# Fitting a minibinder to the Miro domain of Mitochondrial Rho GTPase 1

A strand tyrosine, with a broad ring for nonpolar side chains to lean against, marks this site on the Miro domain of Mitochondrial Rho GTPase 1 from Schizosaccharomyces pombe.

Target sequence: RNVFLCFVVGSKSCGKTALLSSFINNNTNRLTPNTVVNSVEFQSTQRYLVLSEIGETDLDILAEPKSLEACDILCLLYDSSNPNSFSFIANLLNLYPDLQKIPCVFAATKADLDRQQQRYPVQPDEFTKQLGLPSPTHISTAAIWNTSKEFFIQLAESAQY

Starting minibinder, 65 residues: MLRLRDVRFRVDDGVAAIEVDVVDVDTGSSSTLRLEQPDDFNEDNEPTPSQQYFLARRAIREALR

Predicted complex (target, then binder):
């Protein structure tokens, strides 16, 4: 397998759209406004990663069996500068427990801004630890700072096949 | 070696299609594969994320064959 689907999930304004734009260098490789595709090179092999942004009006997709079966990796974003943004993804995982069967990566966006404590009973580092996952990766999605290629490689490596 | 250059979804005259541009990096030659889609959606229905993925996967695999 060399083509993988990643759902990019997070609250409004957490940086979902900016992450997709960072993954492509221009408007090419954009299938729709919410879905992009690009190659990721890992150890001299080409992998193609499809990133599909799941907005707040499309959350019912996360309960759809065919969509979950197609999804190889979840990218769960929260805004490290917005104290209300982590609870959104944490509550989604509680609401849709089948998502926990899918490999996932947590990422804290806007790493270039002041980090805020999240208004959730468990902070992100402890939450991911309780799931047996690495701590959230801190990334920037600001247009001039481009997200590191290492993050997209991390997504491709984490994808189940 | 073939590399993906672009992927586009289009609806022309009621026909949905995926276009994939590839380049052979050894020769510099490029080509476009066009894969027309069955009538699963039209201008009134947008493809779901899973449908977009399956279309993209099929088109990319075909173009890189």
């Amino acid at each position: 397998r060399n083509v993988f689907l990643c759902f990019v999930v997070g609250s409004k304004s957490c940086g979902k759209t900016a992450l997709l734009s960072s993954f492509i260098n221009n408007n090419t490789n954009r299938l729709t406004p919410n879905t992009v595709v690009n190659s990721v090179e890992f150890q001299s092999t080409q992998r193609y990663l499809v990133l599909s942004e799941i907005g707040e009006t499309d959350l019912d997709i996360l309960a759809e069996p065919k969509s979950l079966e197609a999804c190889d990796i979840l990218c769960l974003l929260y805004d490290s500068s917005n104290p209300n943004s982590f609870s959104f993804i944490a509550n989604l995982l509680n609401l849709y427990p089948d998502l926990q069967k899918i490999p996932c990566v947590f990422a804290a966006t806007k790493a270039d801004l002041d980090r805020q404590q999240q208004r959730y009973p468990v902070q992100p580092d402890e939450f991911t630890k309780q799931l047996g996952l690495p701590s959230p990766t801190h990334i920037s999605t600001a247009a001039i700072w481009n997200t590191s290629k290492e993050f997209f490689i991390q997504l491709a490596e984490s994808a189940q096949y | 070696m073939l590399r993906l250059r672009d992927v586009r979804f289009r609806v022309d005259d009621g026909v949905a299609a995926i276009e994939v541009d590839v380049v052979d990096v050894d020769t510099g030659s490029s080509s476009t594969l066009r894969l027309e889609q069955p009538d699963d959606f039209n201008e009134d229905n947008e493809p779901t994320p899973s449908q977009q993925y399956f279309l993209a996967r099929r088109a990319i695999r075909e173009a890189l064959r």

That tyrosine is target Y48. The binder meets it with L4 from its first strand and with I60 and L64 from its helix. Each round edits the parent sequence, the best binder so far. All structures and binding effects here are a model's presumably sensible guesses, not measurements.

## The middle of the helix

Round 1. As a result of Q52→N/Y53→I, predicted affinity falls sharply. In the parent sequence, binder Q52 hydrogen-bonds to target T32 and T35, while binder Y53 lies against target V3, F4, L5 and V50 and bonds to the V3 backbone. Asparagine has less reach, and isoleucine lacks the ring and hydroxyl. The variant cannot be placed reliably, and neither edit can be blamed alone.

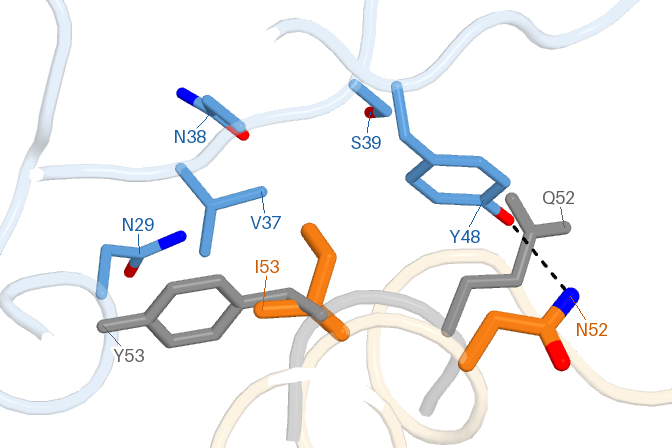
Q52→N/Y53→I near target N29, V37 and Y48, with the old binder laid onto the new pose, old side chains gray, new ones orange and target residues blue. Here and below, any dashes link polar atoms that lie close in one sampled model; some don't hold up in repeat predictions, and the text doesn't count them.

Round 2. The modelled effect of R5→Y/Y53→M on binding is strongly detrimental. Binder R5, on the first strand, only grazes target N29, and methionine at 53 cannot reproduce the tyrosine's hydroxyl bond. With no trustworthy pose, the new contacts are unknown.

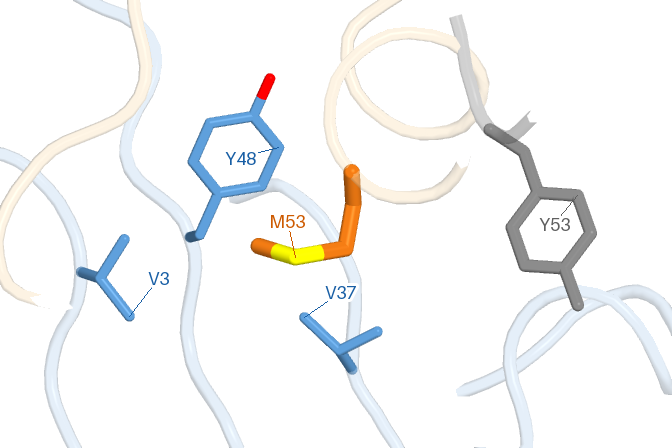
Y53→M near target V3, V37 and Y48, with the old binder overlaid on the new pose.

Round 3. The binder bearing V7→W/Q52→S/Y53→M is predicted to fall far short of the parent sequence. A bulky ring replaces the strand valine resting on target V37, and both helix positions lose their original side chains. No dependable pose emerges to separate these effects.

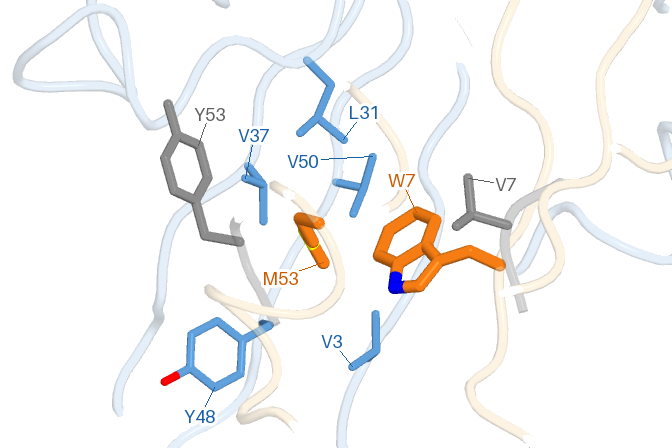
V7→W and Y53→M near target L31, V37 and V50, with the old binder overlaid on the new pose.

Round 4. With R57→N, the computed interaction is essentially undisturbed. Asparagine still touches target V3 and removes a positive charge near target R1. Elsewhere, binder R61 gains a hydrogen bond to target N2, while binder Q52 loses its bond to target T35. These changes may cancel, and the starting design remains the parent sequence.

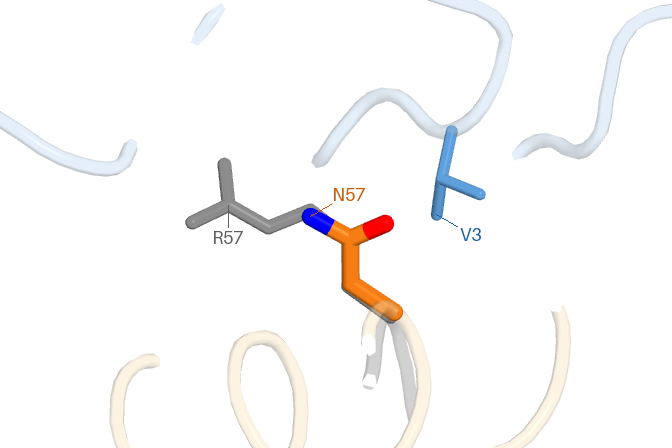
R57→N beside target V3.

## The first strand and the start of the helix

Round 5. As a result of D6→A/P49→I/Y53→A, predicted affinity increases, and all three edits carry forward. Binder position 49 trades target I54 and I61 for N34 and D58. The small binder A53 retains contact only with target L5, and binder A6 gives up the aspartate's bond to the target N29 backbone. Meanwhile, the backbone of binder L4 gains a hydrogen bond to target Y48.

The binder may be settling differently against the site. No single edit earns the credit, but its tyrosine, despite looking so well connected, is dispensable in this combination.

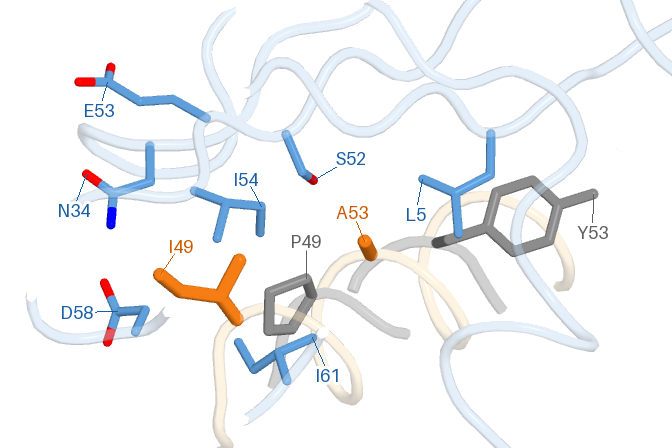
P49→I and Y53→A with target L5, N34, I54, D58 and I61.

Round 6. The predicted effect of L4→M/V7→A/Q52→N is severely unfavorable. The binder adopts another pose: its residue 4 leaves target V37 and Y48 for L5, T35 and S52, its residue 7 loses a backbone bond with target T28, and its N52 merely brushes target N25. When everything moves, individual contacts say little about the cause.

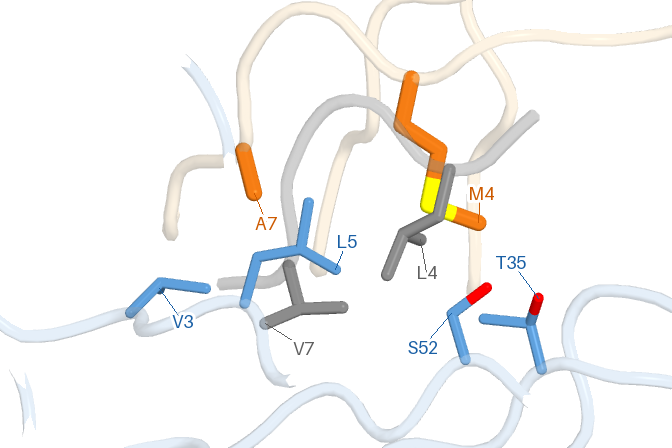
L4→M and V7→A near target V3, L5, T35 and S52, with the old binder overlaid on the new pose.

Round 7. The binder bearing L4→M/F9→R slightly outperforms the parent sequence in the prediction and replaces it. Here methionine preserves the leucine's contacts with target V37 and Y48, including the backbone bond, so it does not force a new pose by itself. Binder R9 only skims target L31, where phenylalanine covered both L31 and T32, and binder S50 picks up target F7. The contacts do not clearly explain the small gain.

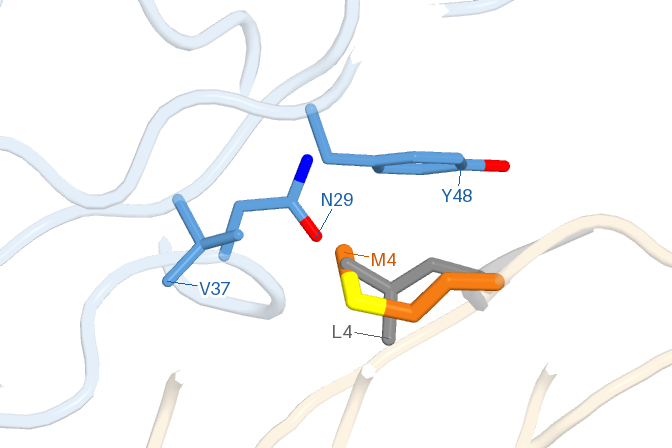
L4→M with target N29, V37 and Y48.

## The far end of the helix

Round 8. Due to I60→V, the modelled interaction is reinforced, and valine is kept. Isoleucine touches target V3 and V37, whereas valine, one carbon smaller, touches only V3. The gain belongs to this lone edit, yet no new contact accounts for it. Perhaps a smaller nonpolar side chain lets the helix sit more comfortably.

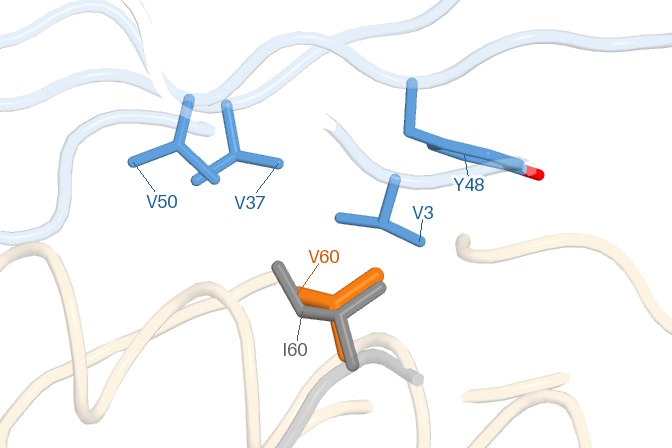
I60→V among target V3, V37, Y48 and V50.

Round 9. As a result of R57→L/L64→E, expected affinity drops steeply. By now binder R57 forms a salt bridge with target D72 and a hydrogen bond to the target A70 backbone, neither of which leucine can supply. Glutamate puts a charge where binder L64 lay against target Y48. Either change could hurt, and the variant has no reliable pose.

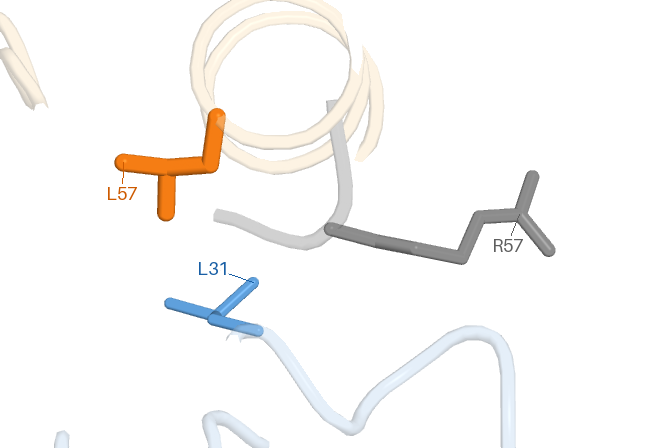
R57→L near target L31, with the old binder overlaid on the new pose.

Round 10. The computed effect of R9→V/V60→W is heavily detrimental, leaving the binder's placement uncertain. Binder R9 had little contact with target L31 to lose, while binder V60 sat against target V3. Crowding by tryptophan would fit round 8, although the paired edit prevents a firm conclusion.

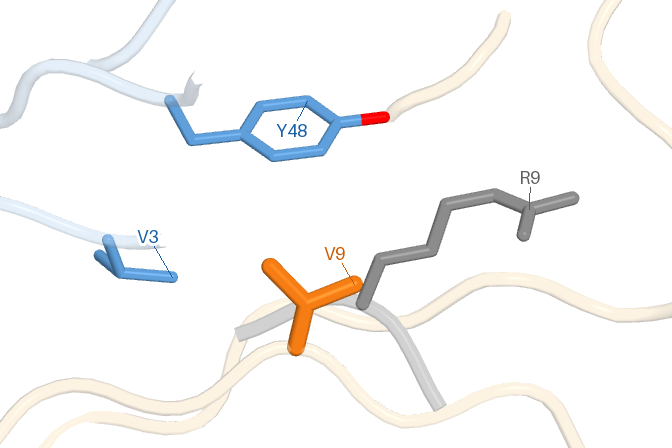
R9→V near target V3 and Y48, with the old binder overlaid on the new pose.

## Along the target's T28 to T32 loop

Round 11. The binder bearing V7→P is predicted to do far worse than the parent sequence, with no credible pose. The valine shares a backbone hydrogen bond with target T28 and leans on target N29 and V37. Proline has no amide hydrogen and restricts the backbone, so it probably disrupts this pairing of strand and loop.

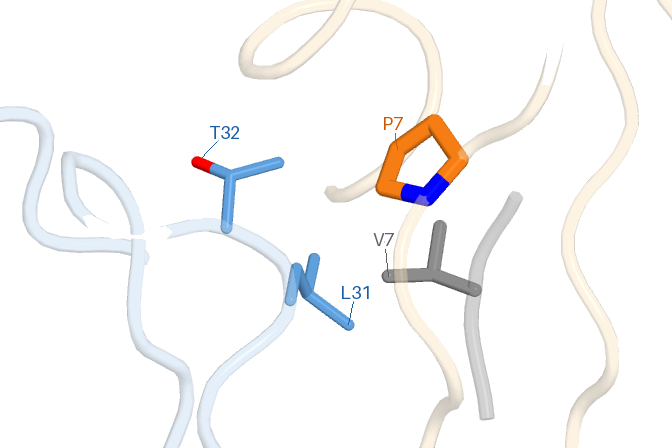
V7→P near target L31 and T32, with the old binder overlaid on the new pose.

Round 12. Under V7→A/R57→A, the predicted interaction is about unchanged, and the parent sequence stays. The backbone of binder A7 bonds with target N29 in place of T28. Binder A57 loses the arginine's links to target A70 and D72, while binder A56 and V60 gain contact with target L31 and V37, respectively. The salt bridge is evidently not essential here, which shifts some suspicion in round 9 toward L64→E.

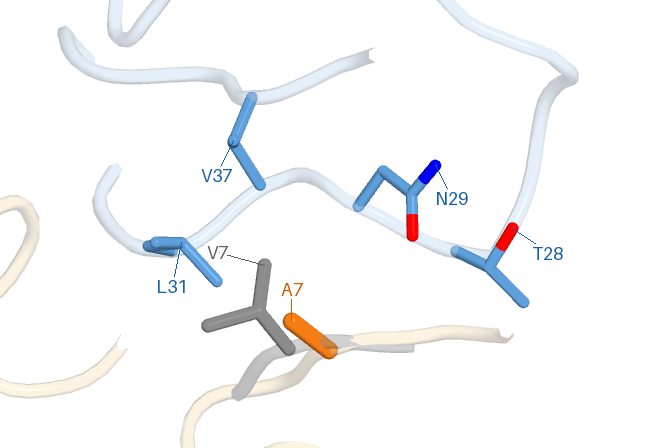
V7→A with target T28, N29, L31 and V37.

Round 13. As a result of V7→A/F54→I, computed affinity rises, and both edits join the parent sequence. Binder A7 again pairs with target N29. On the helix, binder I54 settles against target A70, which phenylalanine hardly reached. The advantage over round 12 could reflect that closer nonpolar fit, the retention of binder R57, or both.

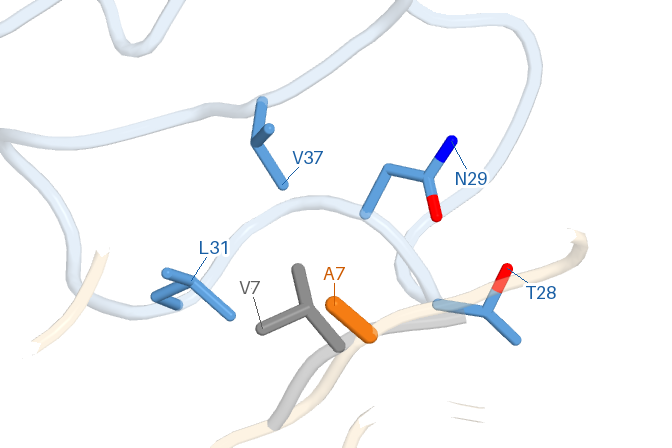
V7→A beside target T28, N29, L31 and V37.

Round 14. The modelled effect of Q52→N is neutral, and the edit is not kept. Asparagine sits more snugly on target T32, but binder I49 loses contact with target I61, and binder R57 with target F4. An edit present in the setbacks of rounds 1 and 6 is thus tolerated alone, at least in this background.

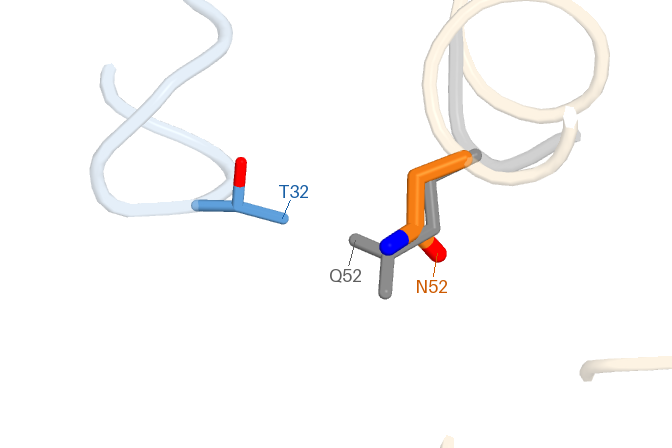
Q52→N beside target T32.

## The rim of the interface and the second strand

Round 15. The binder bearing R3→E/A16→V edges ahead in the prediction and becomes the parent sequence. Glutamate rests on target Q46 as arginine did, and binder position 16, on the second strand, has no lasting target contact before or after. Binder S50 gains target I61, while binder A7 loses its bond to the backbone of target N29. These shifts leave the slight improvement unexplained.

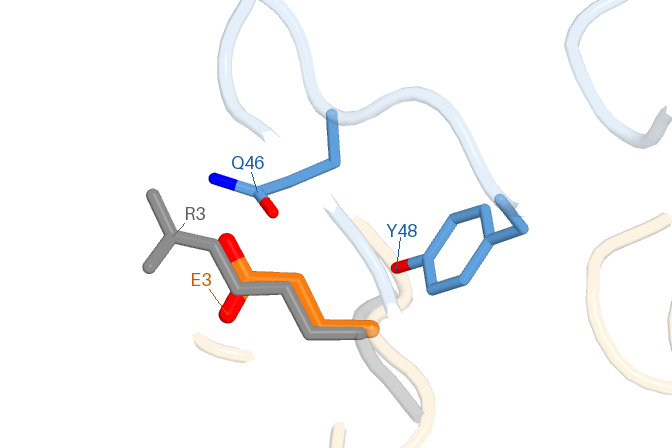
R3→E with target Q46 and Y48.

Round 16. With L2→K, the computed interaction is much the same, and the edit is dropped. Leucine and lysine both just graze target Y48, so this strand position is probably too peripheral for its charge to matter.

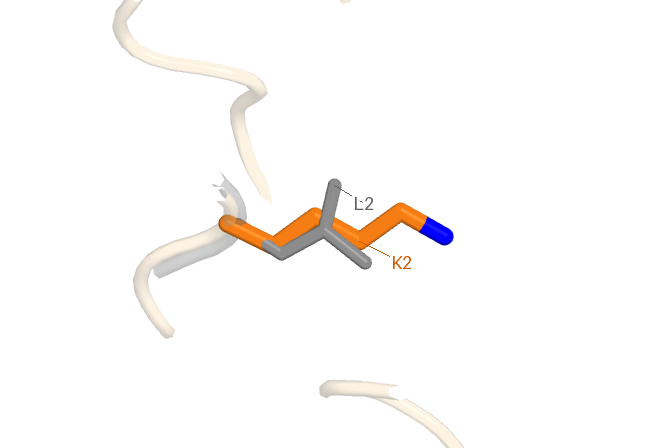
L2→K, with no target residue close enough to draw.

Round 17. After I18→V/N45→S, predicted affinity holds, and the parent sequence is retained. Shortening binder I18 on the second strand removes a faint touch on target L31, and binder loop position 45 has no steady target contact with either side chain. Little seems to be at stake at either position.

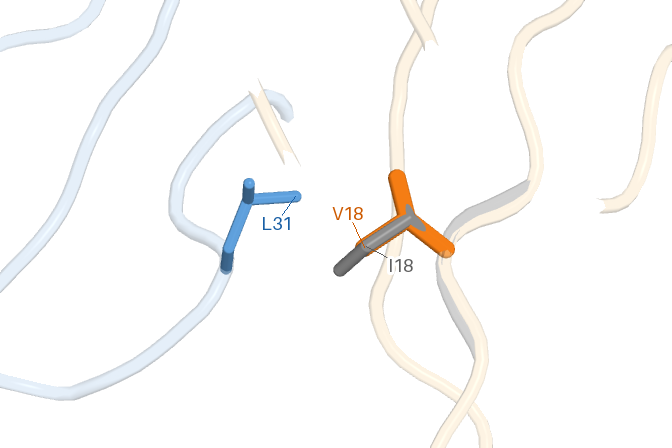
I18→V near target L31.

## The whole interface

The best design comes from round 15. It is predicted to bind far better than the start, with a confidently modelled interface.

Final sequence: MLEMRAARRRVDDGVVAIEVDVVDVDTGSSSTLRLEQPDDFNEDNEPTISQQAILARRAVREALR

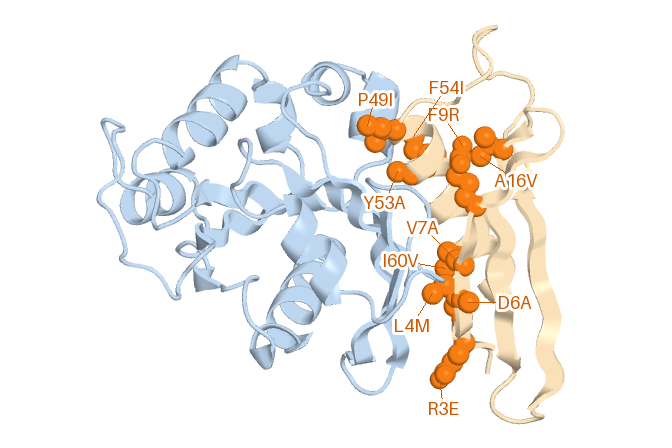
The final complex, with the target pale blue, the binder pale orange and side chains that differ from the start as orange spheres.

The predictions favor a binder that holds this target with both a strand and a helix. On the strand, they favor leucine or methionine at 4 against target V37 and Y48, and alanine or valine at 7, with a backbone free to bond to target T28 or N29.

On the helix, they favor mostly aliphatic side chains: binder I49 by target N34, D58 and I61, binder A53 on target L5, binder I54 on target A70, and binder V60 and L64 around target Y48, with V60 also on target V3. Of these, only valine at 60 is shown to help on its own. Binder R57 and R61 form salt bridges with target D72, although position 57 can tolerate smaller residues.

The clearest thing to avoid is proline at binder position 7. The predictions also caution against tryptophan at 7 or 60, isoleucine or methionine at 53, and glutamate at 64, though each of these appears only alongside other edits.